Engineer: The target is a DinB family protein from Flavobacterium.

Target sequence: MIHFYAYQIEEIIKETKKSHLININWDYSFKSSADKWSKSEVMGHLIDSAINNLRRFTESQFSEKPYLVTAYNQDELVRVNKYQKKKFEDLLKLWCQLNKQIAFILKDVSEEQLKTKINLYDLSICDLEFLIEDYITHMRHHLKQIFEE

Starting minibinder: MDREDLSPEEQLREAKRLLMAAYEAYGGANPREMAKAFRDEIKSVPLPDEDKNELFAIRLDFFGSAQKPEDYEASRAELLDDLRAFFARRGLA

Structure prediction before any mutation:
Amino acid sequence: MIHFYAYQIEEIIKETKKSHLININWDYSFKSSADKWSKSEVMGHLIDSAINNLRRFTESQFSEKPYLVTAYNQDELVRVNKYQKKKFEDLLKLWCQLNKQIAFILKDVSEEQLKTKINLYDLSICDLEFLIEDYITHMRHHLKQIFEE
Amino acid sequence: MDREDLSPEEQLREAKRLLMAAYEAYGGANPREMAKAFRDEIKSVPLPDEDKNELFAIRLDFFGSAQKPEDYEASRAELLDDLRAFFARRGLA
Repeated sequence: MIHFYAYQIEEIIKETKKSHLININWDYSFKSSADKWSKSEVMGHLIDSAINNLRRFTESQFSEKPYLVTAYNQDELVRVNKYQKKKFEDLLKLWCQLNKQIAFILKDVSEEQLKTKINLYDLSICDLEFLIEDYITHMRHHLKQIFEE
Repeated sequence: MDREDLSPEEQLREAKRLLMAAYEAYGGANPREMAKAFRDEIKSVPLPDEDKNELFAIRLDFFGSAQKPEDYEASRAELLDDLRAFFARRGLA
């Protein structure tokens, strides 16, 4: 049995740590305008994504089906958590630990659990596997925003 | 014994055949069905886990980029290019 999702997340963690070390001297708090997130704020957004999705991936395994997913306000969370005021290294550490826990639980998710029905806030139905895939692609998108832009 | 009869090159040819067939068969209007079919095919192809993980990353890129209908054809073209590159790097153009 291959746990591709846990493997992908573990590789992303390794790559992100390397990318930070290569770019250790960047100003991660730089903001090109008041309306744009800094690199630190983008990492904070990834922390918020990890927190919410760790909850979803765990609770869906024991909750009534279909499991209800609620949206969260990404801009308000980034502002209220004050990620702009934190050292990038501290944000990276928190993001790493959250994703290590996500990878850990995903190693044990069965093919049957991946079929768990999810009720999205737009009333559409998907499954847990889609939610995990969406989490990973969203994370990769924003990591590119941090390290490749 | 059948698994032991396939050389690494024969494994690559069979994997290419299966993945290209899936690409052609599921080129319809539903990107979720395409992505799911590709995921299922990658799980079954006769390749080592390291190669399957690389293919899975390629498929995840397609899944992420093809979320909107207007992006589907460009995302499909990129998927095909990535698959061709995967096999070309392994000596199978």

Analyst: Every structure and effect here is a computer prediction, with nothing measured in a lab.

Engineer: What does R32L do in the binder's second helix?

Analyst: It is predicted to be tolerated, with no gain, so the starting design remains the current lead. Both arginine and leucine rest against target F130, which suggests that this contact needs no positive charge.

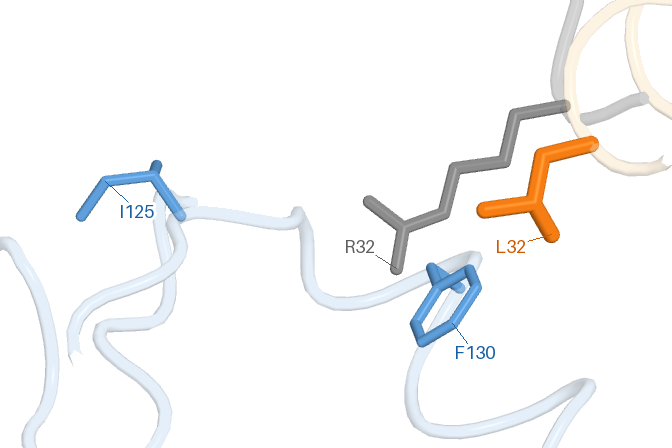
Binder R32L near target I125 and F130, with the old side chain gray, the new one orange and target residues blue. These views use one predicted model apiece and draw its polar contacts as dashes; a bond that most other predictions lack is treated as absent in the text.

Engineer: And L60K, in the third helix?

Analyst: That is expected to hurt badly. Binder L60 sits against target Q8, E133 and T137, while the mutant has no reliable placement on the target. Burying a charge where leucine fits is probably costly.

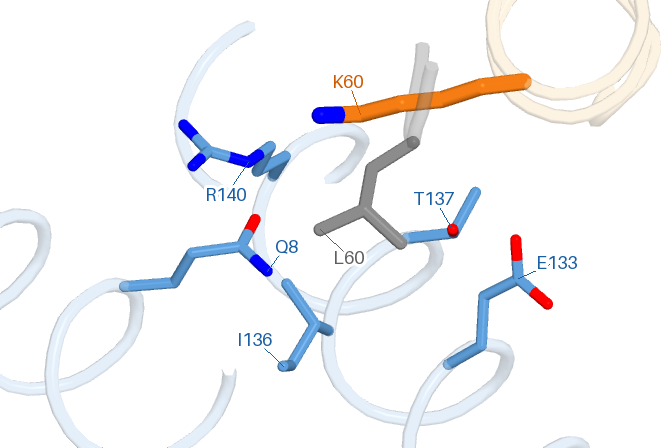
Binder L60K with target Q8, E133, I136, T137 and R140.

Engineer: How about R39F with K43M, both in the second helix?

Analyst: The pair is predicted to be severely damaging. Binder R39 forms salt bridges with target E129 and E133, and binder K43 with target E111 and E129. The mutant's binding mode is uncertain, but hydrophobic replacements cannot supply those charge pairs, which likely explains the loss.

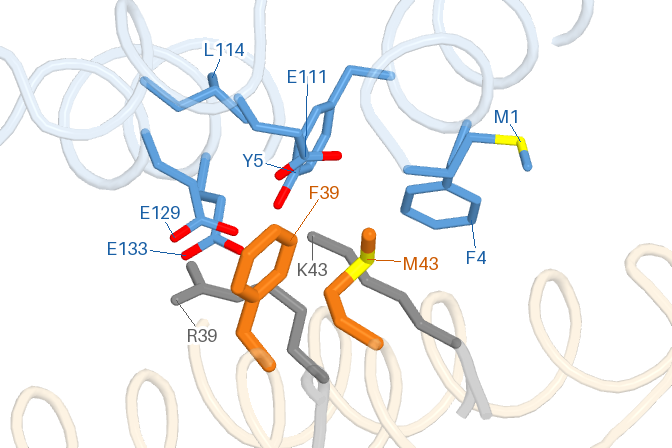
Binder R39F and K43M with target residues including F4, E111, E129 and E133.

Engineer: What happens with A57I and F63S in the third helix?

Analyst: Together they are expected to hurt greatly. Binder A57 only grazes target Q8 and R140, whereas binder F63 lies across target F130, E133, D134 and T137. No dependable complex emerges for the mutant. Losing the large ring is a plausible cause, though the isoleucine may contribute.

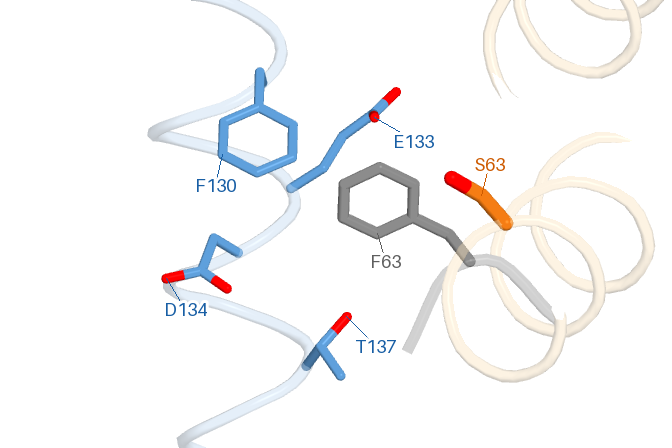
Binder F63S with target F130, E133, D134 and T137.

Engineer: What about N53V, in the same helix?

Analyst: It is predicted to be neutral and is not kept. Valine preserves the asparagine's packing against target F4 and Y7 but loses its backbone hydrogen bond with target Q8. Elsewhere, binder R39 gains a salt bridge to target D127, and binder K52 meets target M1. The hydrogen bond may be dispensable, or these gains may offset it.

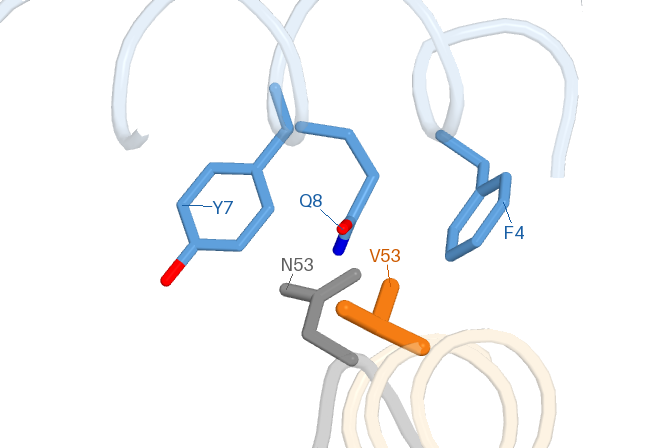
Binder N53V beside target F4, Y7 and Q8.

Engineer: And N53H combined with the loop substitution N30P?

Analyst: This mutant is predicted to be tolerated, without displacing the current lead. Histidine still leans on target F4 and Y7, though without the bond to Q8. Binder position 30 has no consistent contact with the target as either residue.

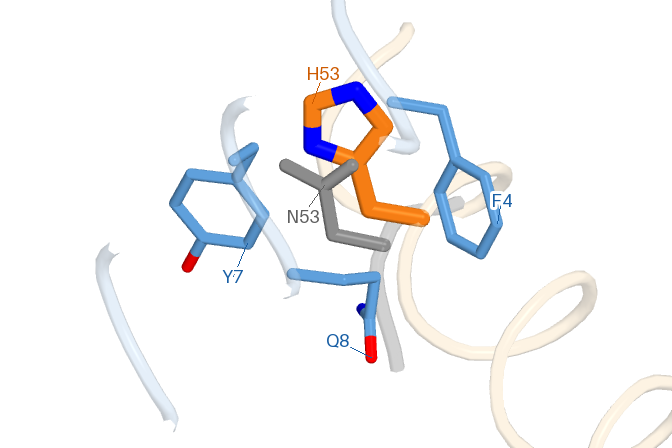
Binder N53H beside target F4, Y7 and Q8.

Engineer: What does F63A do alone?

Analyst: It is expected to hurt. Alanine removes the ring that covers target F130, E133, D134 and T137, and the binder can no longer be placed with confidence. As a single substitution, it shows that the phenylalanine matters to the prediction, probably through its broad packing surface.

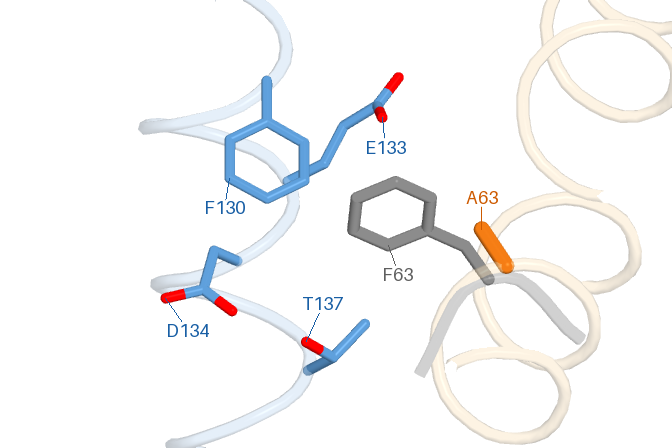
Binder F63A with target F130, E133, D134 and T137.

Engineer: How does R39W with K43Q fare?

Analyst: It is predicted to be highly damaging. Neither tryptophan nor glutamine can form the salt bridges to target E111, E129 and E133, and the bound arrangement becomes uncertain. Both can donate hydrogen bonds, so that ability seems a poor substitute for charge here.

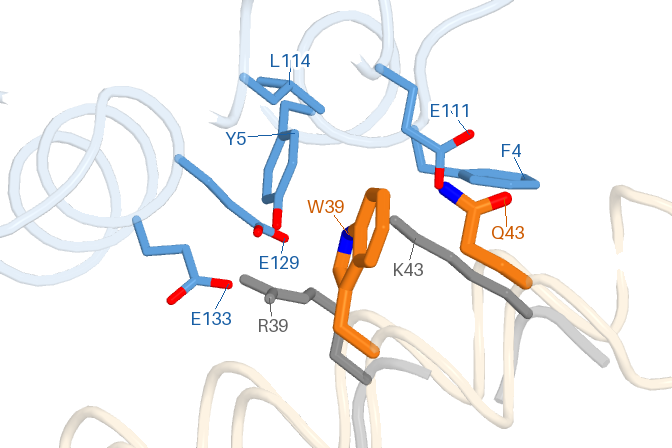
Binder R39W and K43Q with target residues including E111, E129 and E133.

Engineer: What about K52A with N53H, in the third helix?

Analyst: This pair is expected to help greatly, and the mutant becomes the current lead. Alanine keeps the lysine's contact with target F4. Histidine retains both the packing on target F4 and Y7 and the backbone hydrogen bond with Q8, while binder I42 now reaches target F4. Trimming a long, charged side chain may let that aromatic ring settle more snugly. Since N53H brings no gain alongside N30P, K52A looks important, but it may depend on the histidine.

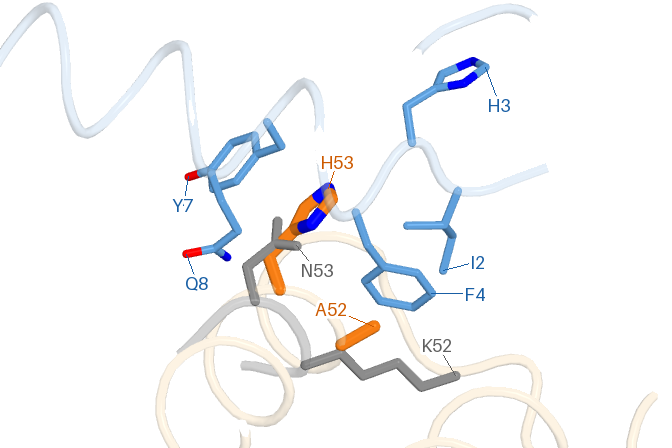
Binder K52A and N53H with target I2, H3, F4, Y7 and Q8.

Engineer: On that background, what does R59Y do in the third helix?

Analyst: It is predicted to be advantageous and joins the current lead. Arginine's salt bridge with target E133 gives way to a tyrosine that both hydrogen bonds to that glutamate and lies against it. Binder R39 already pairs with target E133, so added packing may be worth more than another positive charge.

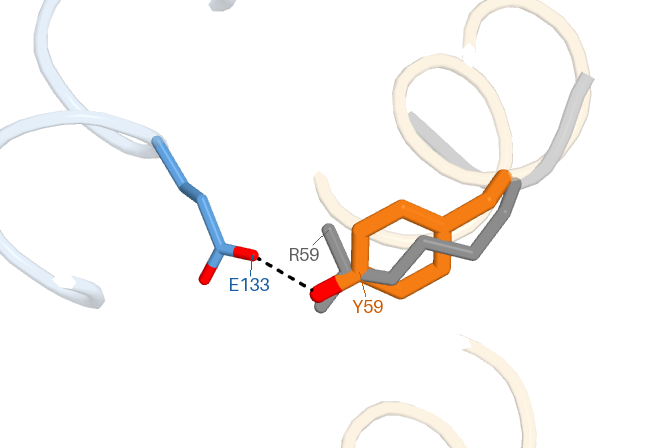
Binder R59Y next to target E133.

Engineer: And A57P?

Analyst: Proline here is expected to hurt, so alanine stays. Where alanine just brushes target Q8 and R140, proline makes fuller contact with Q8. The contacts hardly explain the loss; more likely, proline strains the third helix because it cannot donate a backbone hydrogen bond.

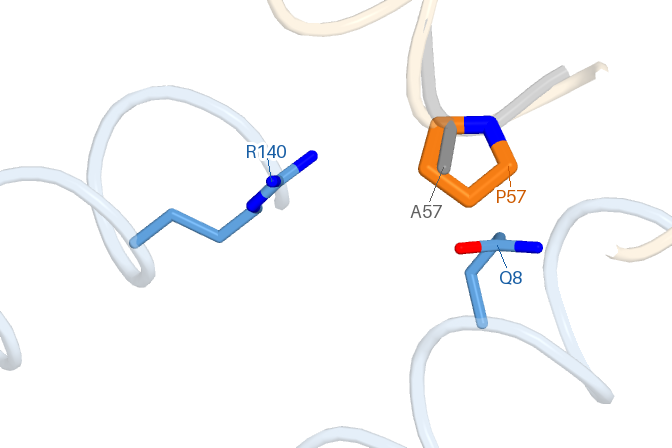
Binder A57P near target Q8 and R140.

Engineer: What comes of A57R with L60I?

Analyst: The combination is predicted to be tolerated, but brings no gain and is dropped. Arginine forms a salt bridge with target E15, yet also presses against the like-charged target R140. Isoleucine keeps the leucine's contact with target E133 but loses target Q8, which binder F56 picks up. These changes may roughly cancel.

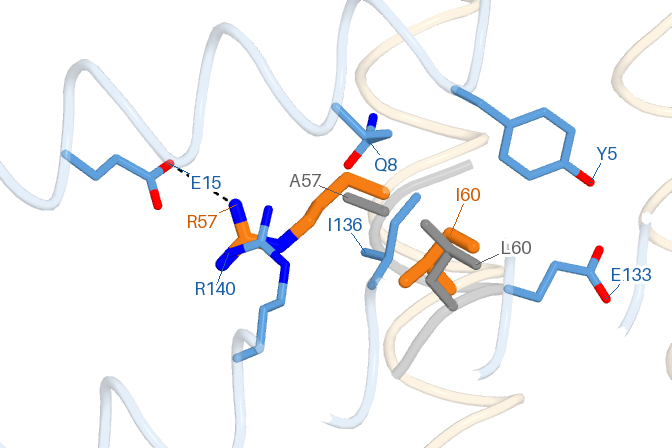
Binder A57R and L60I with target residues including Q8, E15, E133 and R140.

Engineer: How about A29S in a loop, with F38V in the second helix?

Analyst: They are expected to help, and both enter the current lead. Neither position touches the target consistently before or after, and binder R32 loses its contact with target F130, so the contacts do not explain the gain. A shift within the binder's fold is possible, but neither substitution can be credited alone.

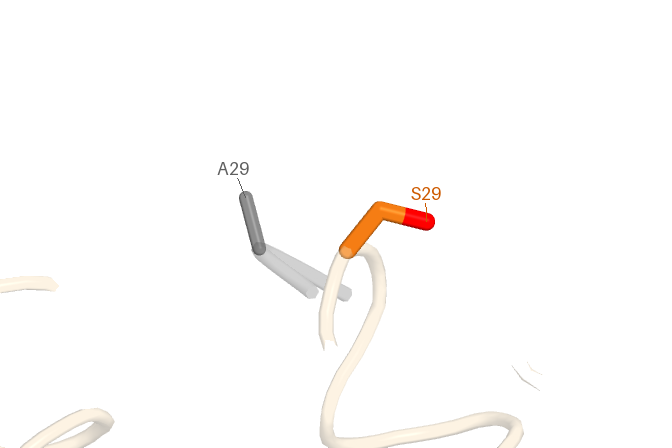
Binder A29S, with no target residue close enough to be drawn.

Engineer: What about K43N together with G64Q, in the second and third helices?

Analyst: That mutant is predicted to be very damaging. In the current lead, binder K43 rests on target F4 and pairs with target E111 and E129, while binder G64 only skims target T137. The mutant yields no trustworthy complex. A short, neutral asparagine probably forfeits the lysine's interactions, though glutamine could also crowd the interface.

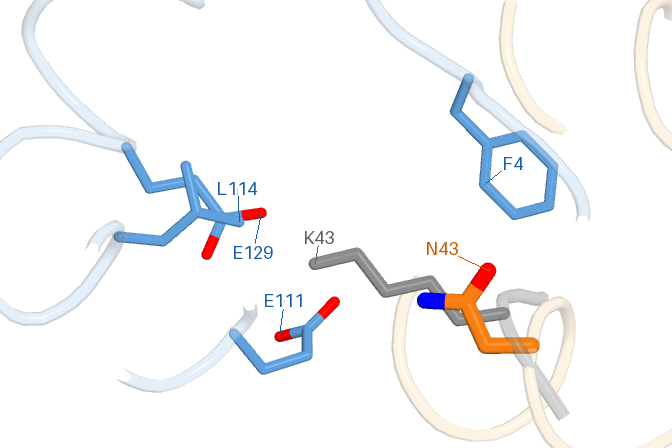
Binder K43N, laid onto the earlier design's pose, with target F4, E111, L114 and E129.

Engineer: And R13E in the first helix, with L92V in a loop?

Analyst: They are expected to make no real difference, and the current lead stands. Neither site engages the target steadily with its old or new side chain.

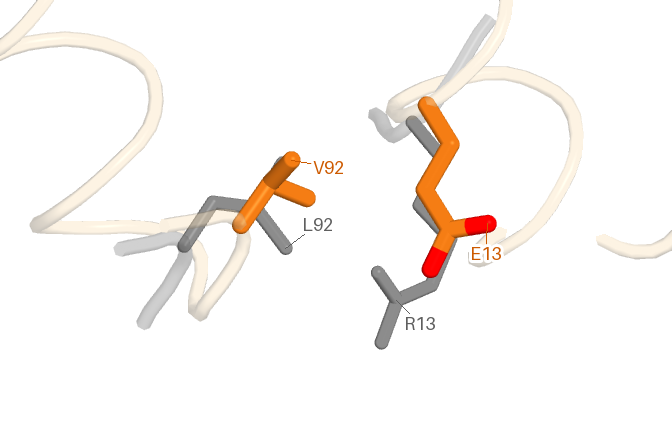
Binder R13E and L92V, with no target residue near enough to show.

Engineer: What is the effect of R39A with A57L?

Analyst: It is expected to hurt severely. Alanine removes the salt bridges from binder R39 to target E129 and E133, while leucine adds bulk where binder A57 scarcely meets target Q8. How the mutant would sit is unclear. The lost arginine is the likelier cause, although it is never replaced on its own.

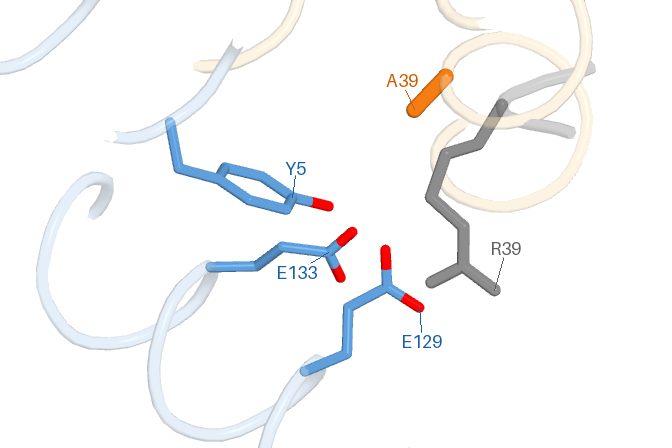
Binder R39A with target Y5, E129 and E133.

Engineer: And A22V with R84E, in the first and fourth helices?

Analyst: The pair is predicted to be tolerated, with no benefit, and is not carried forward. Both positions lack stable contact with the target before and after.

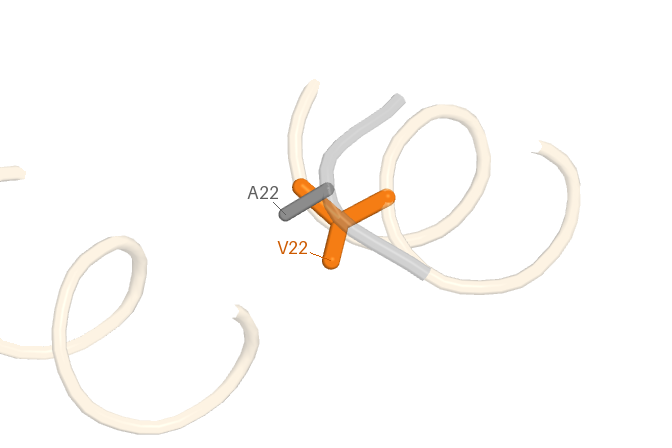
Binder A22V, with no target residue within drawing range.

Engineer: Which design comes out best overall?

Analyst: It is the current lead, carrying A29S, F38V, K52A, N53H and R59Y. It is predicted to be far better than the start, with a confidently modelled interface.

Final sequence: MDREDLSPEEQLREAKRLLMAAYEAYGGSNPREMAKAVRDEIKSVPLPDEDAHELFAIYLDFFGSAQKPEDYEASRAELLDDLRAFFARRGLA

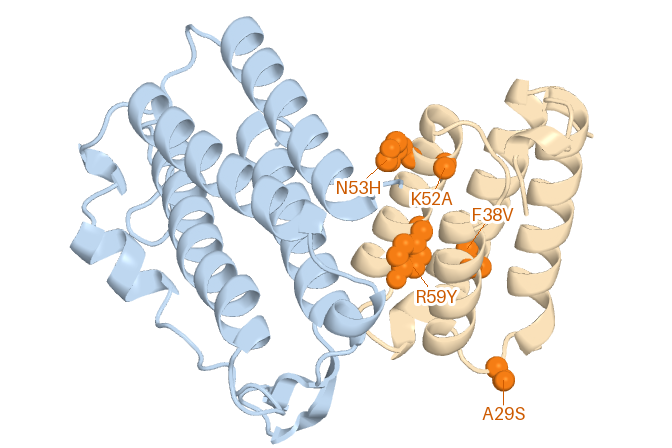
The whole final complex, with the target pale blue, the binder pale orange and side chains that differ from the start as orange spheres.

Engineer: So what does this target want from a binder?

Analyst: The predictions favor long, positive side chains at binder positions 39 and 43, facing target E111, E129 and E133, although that evidence comes from double mutants. Along the binder's third helix, they favor phenylalanine at 63 against target F130 and its neighbors, an aliphatic residue at 60, and tyrosine over arginine at 59 beside target E133.

Near the target's N terminus, binder A52, H53 and F56 gather around the aromatic patch of target F4, Y5 and Y7, while binder D49 touches target I2. A small residue at binder position 52 paired with histidine at 53 is preferred there.

The things to avoid in the binder are neutralizing 39 and 43, putting lysine at 60, shrinking 63 and placing proline at 57. Substitutions away from the interface are mostly predicted to be neutral, though A29S with F38V suggests that they can matter too.